# Designing a minibinder against a Knr4/Smi1-like protein

How can a small helical protein grip a surface where oily side chains lie among charged and polar ones? It must cover the hydrocarbon without crowding it or stranding a charge away from water. That is the problem posed by this site, made of helices and loops, on the Knr4/Smi1-like domain-containing protein of Pseudomonas mangrovi. All structures and binding changes here are computed, and none is measured in a laboratory.

Target sequence: MRVEWDTSICESQPLSAQQIEGFEKITGFNLPADYREIVQRFPNSYPSKSSFRVNVGNELFIAGFGILMTLNPFSEHENVLSTLIRLRKHQDLPENLLPFAAGGGGDYLCFSYSSSAIEPSVVFWFHEVPGPEGVYPVAENFAGLLDILFTEAD

Starting binder, 68 residues: MTLFELFEELYDRLFNISKLSEEAIREIWEILINLDYSEEEKWKKLKEKLKEDPELEELYKEIMKENQ

Predicted starting complex, target first:
Amino acid sequence: MRVEWDTSICESQPLSAQQIEGFEKITGFNLPADYREIVQRFPNSYPSKSSFRVNVGNELFIAGFGILMTLNPFSEHENVLSTLIRLRKHQDLPENLLPFAAGGGGDYLCFSYSSSAIEPSVVFWFHEVPGPEGVYPVAENFAGLLDILFTEAD
Amino acid sequence: MTLFELFEELYDRLFNISKLSEEAIREIWEILINLDYSEEEKWKKLKEKLKEDPELEELYKEIMKENQ
Repeated sequence: MRVEWDTSICESQPLSAQQIEGFEKITGFNLPADYREIVQRFPNSYPSKSSFRVNVGNELFIAGFGILMTLNPFSEHENVLSTLIRLRKHQDLPENLLPFAAGGGGDYLCFSYSSSAIEPSVVFWFHEVPGPEGVYPVAENFAGLLDILFTEAD
Repeated sequence: MTLFELFEELYDRLFNISKLSEEAIREIWEILINLDYSEEEKWKKLKEKLKEDPELEELYKEIMKENQ
């Protein structure tokens, strides 16, 4: 079952392809192509399936994919850039992480970049543990994250 | 300090200090993401904007002092 995106409560001016490329160049983050297409079309949206499993320490945790944040730093809504800056300055977010979605309860889903990988992996950043100790693996890439999302029983 | 690091400091202060208008920060951001400008041209345009806006120039000096 594919993921659908609910944009009914959130409107942002989408960035042009050139603006997104500019974002990549100035920030140094090369965005996955599938994420780039989705965030351009569905900024500040909610996925139709929003739960995922993540190991926090040795415990299996069910966390949430909340809002897919816009790349527009001047949006009225939560956005990637303001989140990045705030977490880096105040919560010791590692330099190789780019938050792209709210994870529920003040946590974030982030792309995790490594020098040896073509695509970033997806990690869960837990706000109560600042810095690298609060980072937990979720998926190998954005498509992998979407594939593992599920809906808890209504 | 890179252009992006400087922008991060200015942007953070937009929400904490009323010396800085959203319009000024938006103009700087548009300079930074412009694909037609070299890094040298971006720095030149930024410094021109600092000269035109004394409050922005003061913030720039504070940021540079705090970051060595």

Every mutation is in the binder. Each trial is made on, and compared with, the working design, meaning the best one so far.

## Trial 1: I25Y

I25, in the binder's second helix, rests against F74 in a target loop. How is I25Y predicted to affect complex formation?

Prediction: Complex formation is disfavoured. Tyrosine still meets F74 but finds no new partner, so its larger, more polar side chain may simply fit less well. I25 stays.

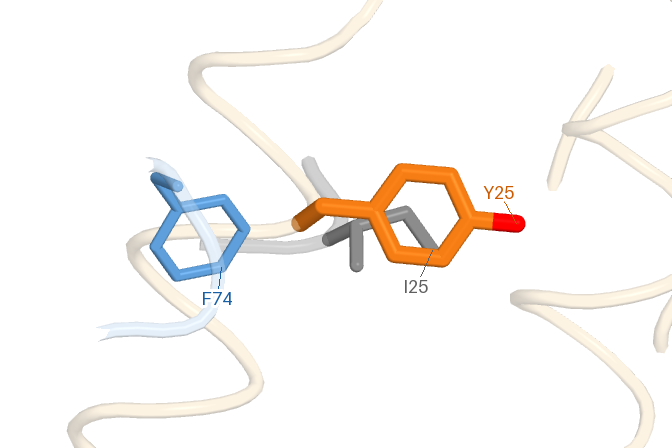
I25Y beside target F74, with the old side chain gray, the new one orange and target residues blue. Each close-up shows one of several predicted models, with close polar atoms joined by dashes; a bond that most other predictions lack is treated as absent in the text.

## Trial 2: L32I/L35F

L32, in the second helix, contacts target I26, while L35, in the following loop, lies against target Q18, E21 and K25. True or false: L32I/L35F would favour binding in the model.

Prediction: False; it strongly disfavours binding. Both replacements keep their partners, and binder D12 gains target I85, but binder W29 loses target F23. The altered shapes may shift the helix, though neither mutation can be singled out here. Both are dropped.

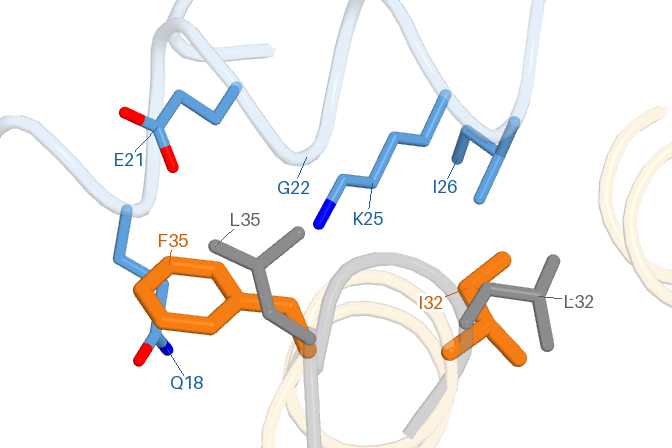
L32I/L35F with target Q18, E21, K25 and I26.

## Trial 3: I33V/L35K

I33, in the second helix, sits on target Q19 and G22, and L35 covers target Q18, E21 and K25. Is modelled binding tighter or looser after I33V/L35K?

Prediction: Much looser. Valine retains only G22, and lysine merely grazes the partners of the old leucine. Lost packing at either position could be responsible, and neither mutation is kept.

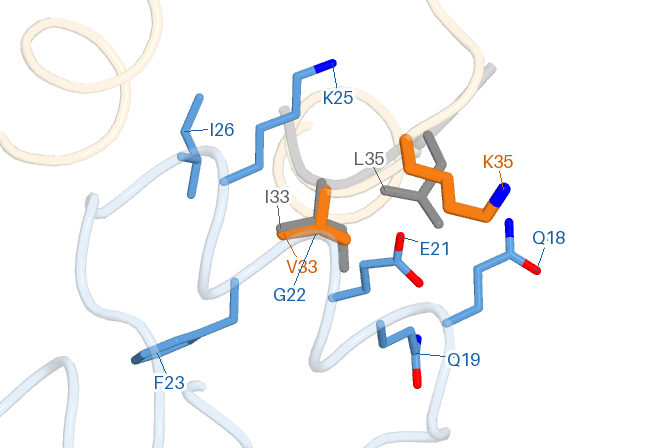
I33V/L35K with target Q18, Q19, E21, G22 and K25.

## Trial 4: I33A

Binder I33 spans Q19 and G22 on a target helix. Which way does the predicted affinity move with I33A?

Prediction: Sharply downward. Alanine touches only G22. Binder Y11 loses its packing on target P73 and binder L35 leaves target Q18, although binder D12 gains a hydrogen bond to target H90. Because glycine has no side chain, the binder probably has to supply the bulk here. I33 stays.

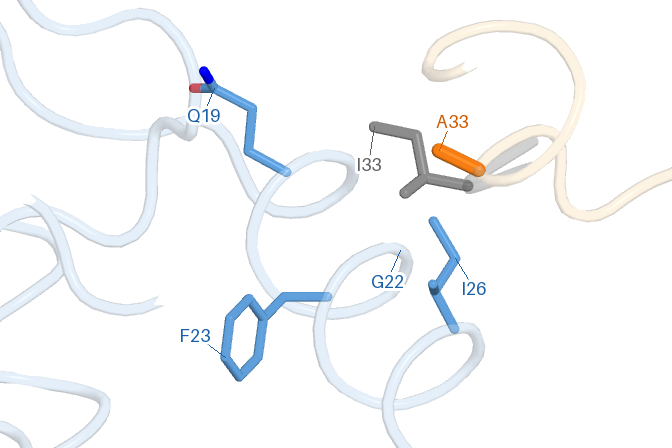
I33A with target Q19 and G22.

## Trial 5: F4L/E8R

In the binder's first helix, F4 contacts target I26, T27 and L81, and E8 leans on target I85. Does F4L/E8R weaken or strengthen computed binding?

Prediction: It weakens binding greatly. Leucine gives up L81, while arginine keeps I85 but comes close to target R88. Binder E9 loses its salt bridge to target K89, though binder Y11 gains a hydrogen bond to target N79. Repulsion between the arginines is plausible, but this trial cannot separate the mutations. The pair is dropped.

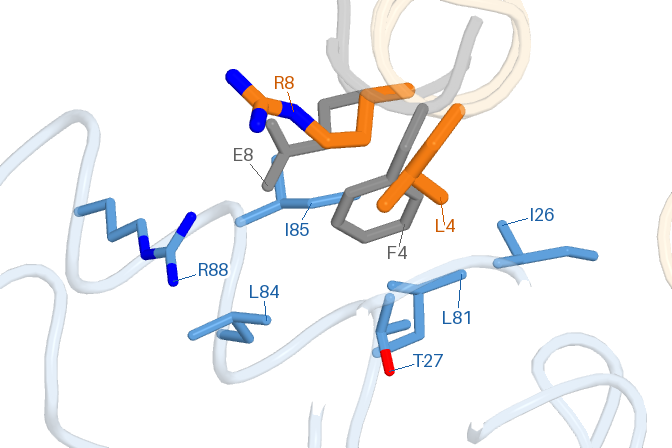
F4L/E8R with target I26, T27, L81, I85 and R88.

## Trial 6: W29L/L35H

W29, in the second helix, nestles among target F23, I26, P73, F74 and L81. Loop residue L35 meets target Q18, E21 and K25. What is the computed verdict on W29L/L35H?

Prediction: Very unfavourable, with much weaker binding. The model cannot place the binder reliably, so no new contacts can be described. Removing a large ring from a hydrophobic cluster could be costly, but histidine may contribute too. Neither is kept.

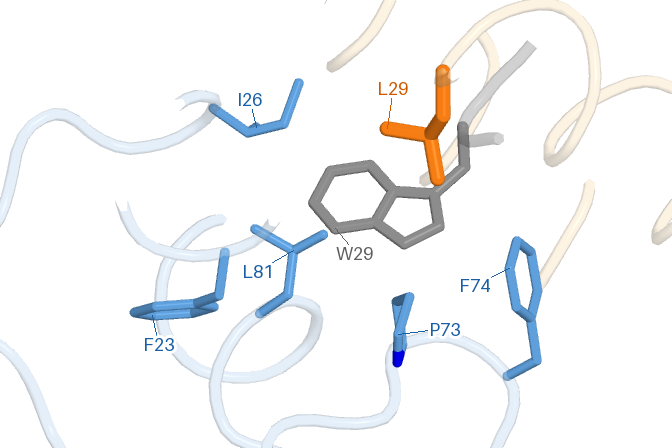
W29L with target F23, I26, P73, F74 and L81.

## Trial 7: E8Y

Binder E8 lies against I85 on a target helix. What should E8Y do to complex formation in the model?

Prediction: Complex formation is essentially unaffected. Tyrosine touches target I85 and K89, binder Y11 gains target L81, and binder D12 gains I85. Extra contacts evidently need not bring a benefit, and E8 stays.

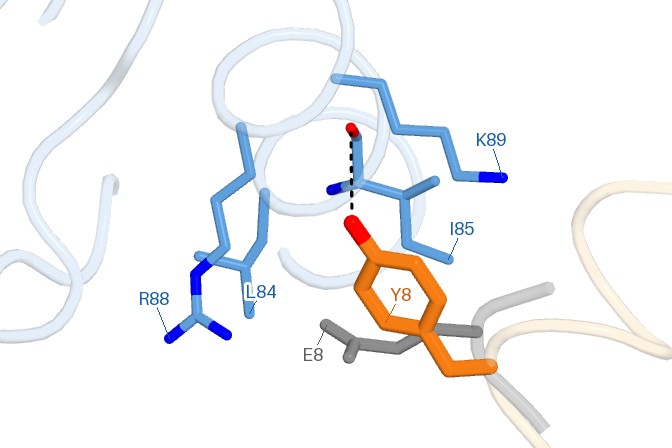
E8Y with target I85, R88 and K89.

## Trial 8: W29F

Binder W29 bridges the target's helical F23, I26 and L81 and its loop residues P73 and F74. True or false: W29F is expected to favour binding.

Prediction: False; it disfavours binding. Phenylalanine holds only P73 and F74, while binder I33 picks up target I26. The smaller ring seems unable to span the cluster as tryptophan does. W29 stays.

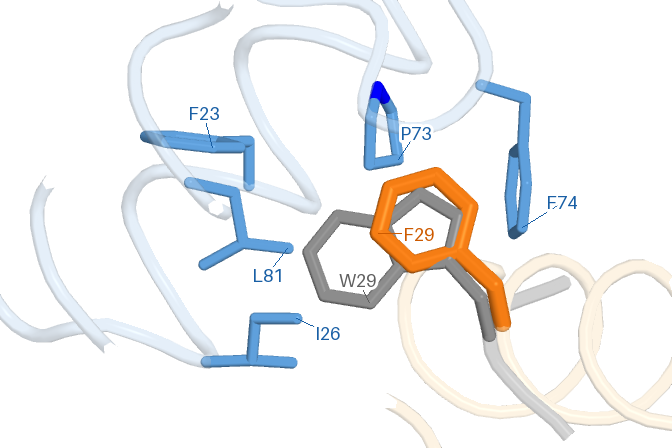
W29F with target F23, I26, P73, F74 and L81.

## Trial 9: L3F

L3, early in the first helix, only brushes target I26. Is predicted binding tighter or looser after L3F?

Prediction: Far looser. Phenylalanine makes no lasting target contact. Binder W29 loses target F23 and binder L35 loses target Q18, while binder Y11 gains a hydrogen bond to target N79. The ring may disturb how the helices sit, so L3 is retained.

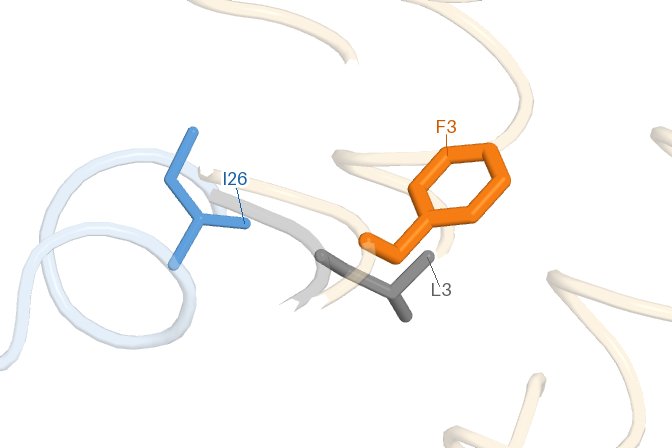
L3F near target I26.

## Trial 10: L35F

Binder L35 rests on the target's polar Q18, E21 and K25. Where does the computed affinity go with L35F alone?

Prediction: Steeply downward. The ring trades Q18 for target G22. Binder W29 again loses target F23, and binder Y11 hydrogen-bonds to target N79. Leucine may fit the hydrocarbon stems of these polar residues better, and it stays. L35F could account for trial 2 by itself, leaving the effect of L32I unknown.

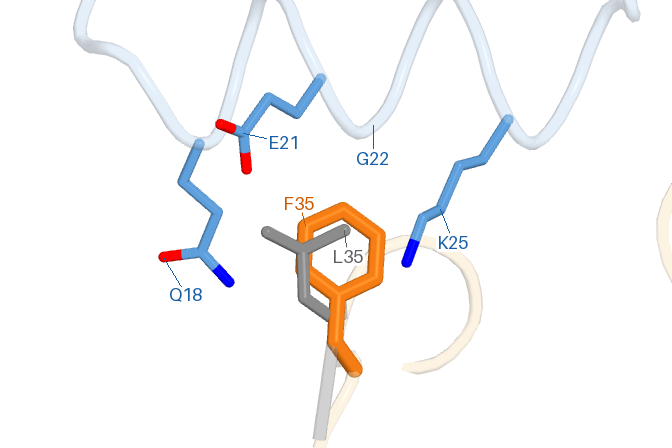
L35F with target Q18, E21, G22 and K25.

## Trial 11: F4L

Binder F4 sits against target I26, T27 and L81. Is F4L alone expected to weaken or strengthen binding?

Prediction: It strengthens binding, and F4L joins the working design. Leucine keeps I26 and T27 but releases L81. The contacts do not explain the gain, although a smaller side chain may let the helix settle more comfortably. This points to E8R as the liability in trial 5.

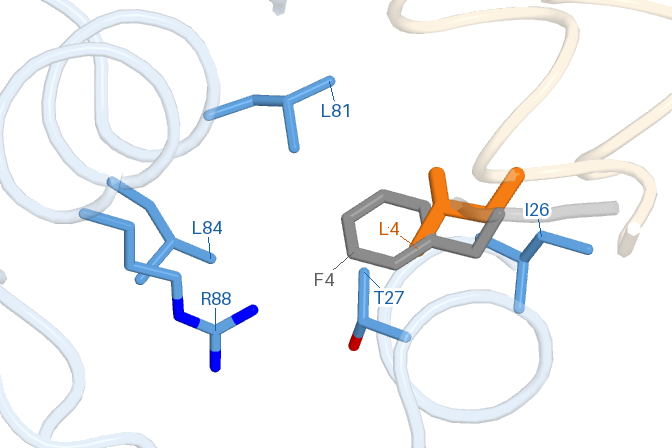
F4L with target I26, T27 and L81.

## Trial 12: L10M

L10, in the first helix, has no consistent contact with the target. What is the model's verdict on L10M?

Prediction: Neutral, with binding about the same. Methionine also stays clear of the target, and its similar size and oiliness probably make it an adequate substitute. The working design keeps L10.

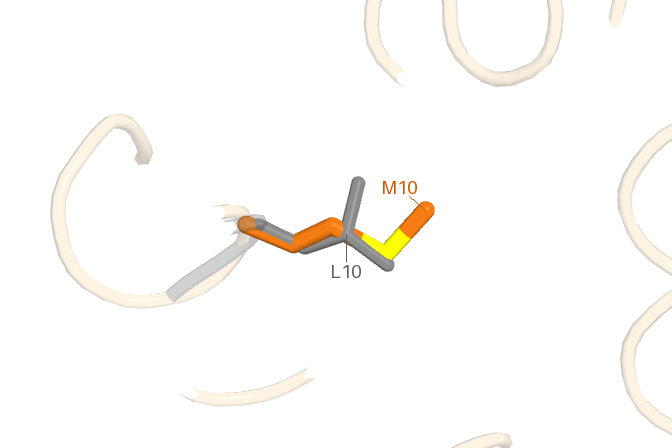
L10M, with no target residue near enough to be drawn.

## Trial 13: E9F

In the working design, E9 of the first helix only just reaches target K89. What effect on complex formation is predicted for E9F?

Prediction: Complex formation is strongly disfavoured. Phenylalanine finds no stable partner on the target. The lost negative charge may matter, since attraction to lysine can act without close packing. E9 stays.

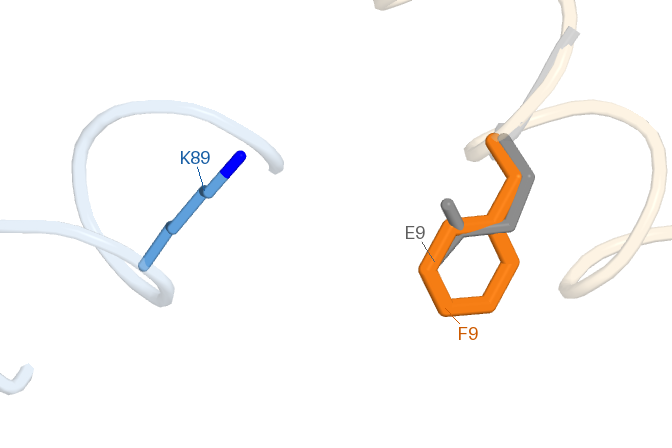
E9F near target K89.

## Trial 14: R26F

Binder R26, in the second helix, lies against target F74. True or false: R26F would improve modelled binding.

Prediction: False; binding is much weaker. The new ring still touches F74, so the contacts leave the loss unexplained. Arginine may suit this spot because it can pack while keeping its charged tip in water. R26 stays.

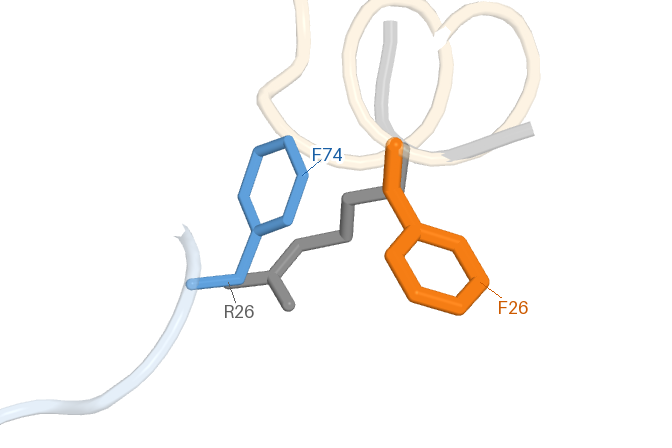
R26F beside target F74.

## Trial 15: I33T

Binder I33 now contacts target Q18, Q19 and G22. Does I33T make predicted binding tighter or looser?

Prediction: Much looser. Threonine reaches only G22, while binder L4 loses target T27 and binder F7 loses target F74. Like valine and alanine, it appears too short to reach the glutamines. I33 stays.

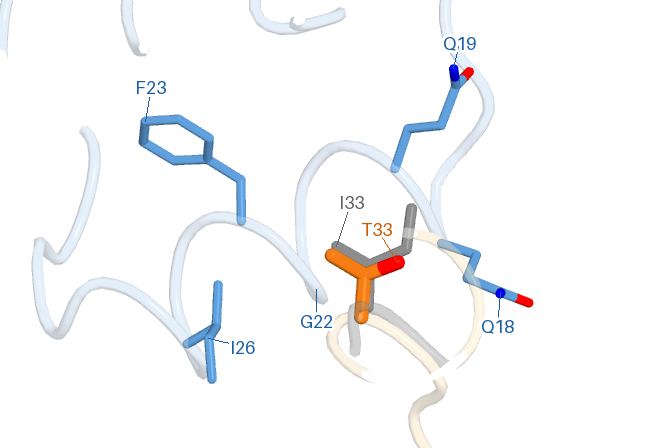
I33T with target Q18, Q19 and G22.

## Trial 16: L14T/N34R

Both positions lie in binder loops, where L14 contacts target F74 and N34 skims target Q18. In which direction does computed affinity move with L14T/N34R?

Prediction: Far downward. Threonine loses F74, and arginine still only skims Q18. Binder F7 also leaves F74, and binder L35 leaves target K25. Uncovering F74 is a plausible cause, but neither mutation is tested alone. Both are dropped.

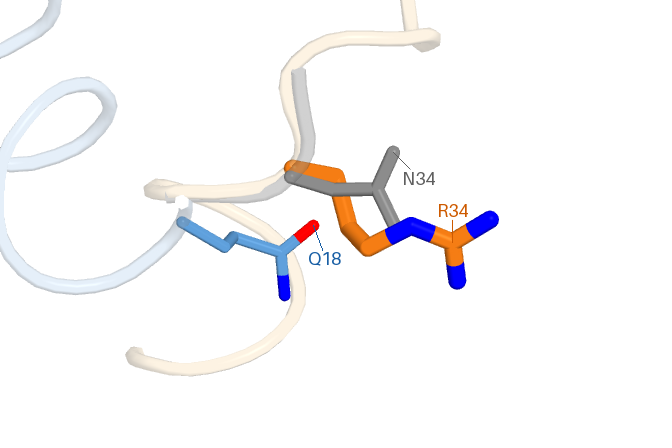
N34R near target Q18.

## Trial 17: L6V/E8M

In the first helix, L6 has no regular target partner, and E8 touches target I85. Does L6V/E8M weaken or strengthen binding in the model?

Prediction: It strengthens binding, and both mutations enter the working design. Valine remains off the interface, while methionine lies on I85. A flexible, uncharged side chain may suit isoleucine better than glutamate does, but the gain belongs to the pair, since valine could act through the binder's fold.

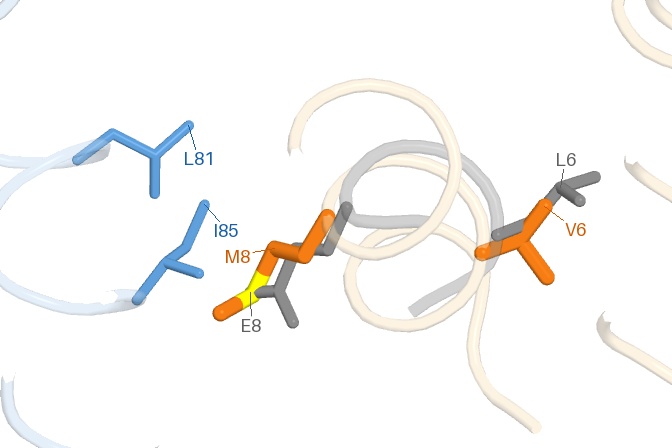
L6V/E8M with target L81 and I85.

## Trial 18: I25L

Binder I25 still rests on target F74. What is the predicted verdict on I25L?

Prediction: Neutral; binding hardly changes. Leucine keeps the F74 contact. Considered alongside the tyrosine in trial 1, this suggests that a medium-sized aliphatic side chain matters more than its exact branching. I25 stays.

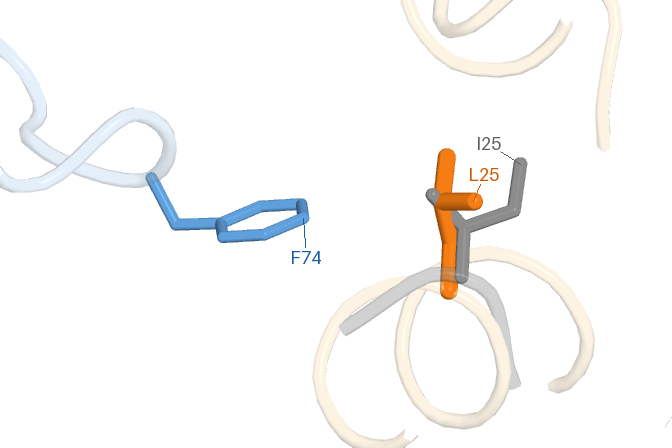
I25L beside target F74.

## Trial 19: M8F

Binder M8 lies against target I85. How is complex formation expected to respond to M8F?

Prediction: Complex formation is disfavoured. Phenylalanine keeps I85 and adds target L81, yet M8 remains the better choice. Tyrosine also brought no benefit here when it replaced glutamate, so a rigid ring may add contacts without improving the fit.

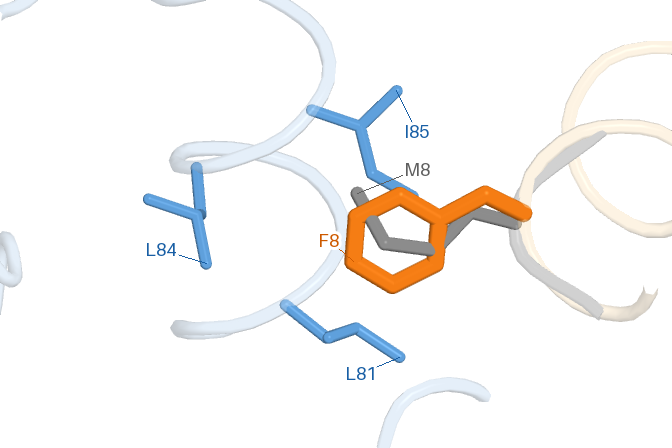
M8F with target L81, L84 and I85.

## What does this target want from a binder?

The best design carries F4L/L6V/E8M. It is predicted to bind far better than the starting binder, and its interface is modelled with confidence.

Final sequence: MTLLEVFMELYDRLFNISKLSEEAIREIWEILINLDYSEEEKWKKLKEKLKEDPELEELYKEIMKENQ

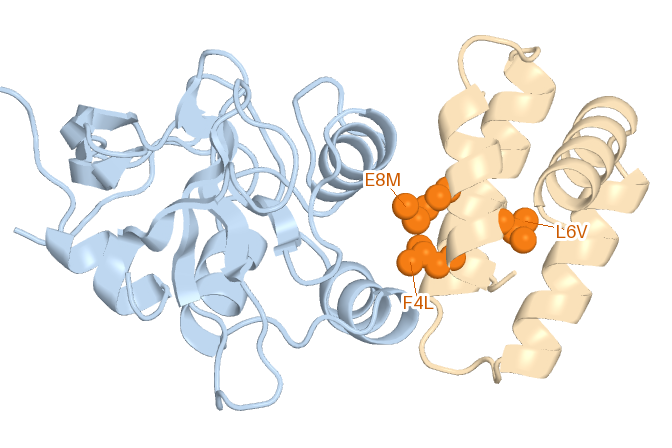
The final complex, with the target pale blue, the binder pale orange and side chains that differ from the start as orange spheres.

The predictions favour tryptophan at binder position 29, spanning target F23, I26, P73, F74 and L81. Binder F7 and Y11 add aromatic packing, and Y11 hydrogen-bonds to the backbone of target P73, though neither is varied here. Against target F74, the preferred binder residues are isoleucine or leucine at 25 and arginine at 26.

Around this centre, the predictions favour aliphatic side chains on the binder: leucine at 3 and 4 by target I26 and T27, isoleucine at 33 over target G22, and leucine at 35 against target Q18 and E21. Methionine at 8, on target I85, is favoured in company with V6. Binder E9 and D12 supply negative charge, forming salt bridges with target K89 in the final model.

The predictions argue against shrinking binder W29 or I33, removing the charge of E9 and, less directly, placing a positive charge near target R88. They also discourage adding aromatic rings simply for contact, since new rings at binder positions 3, 8, 9, 25, 26 and 35 bring no computed gain and usually a loss.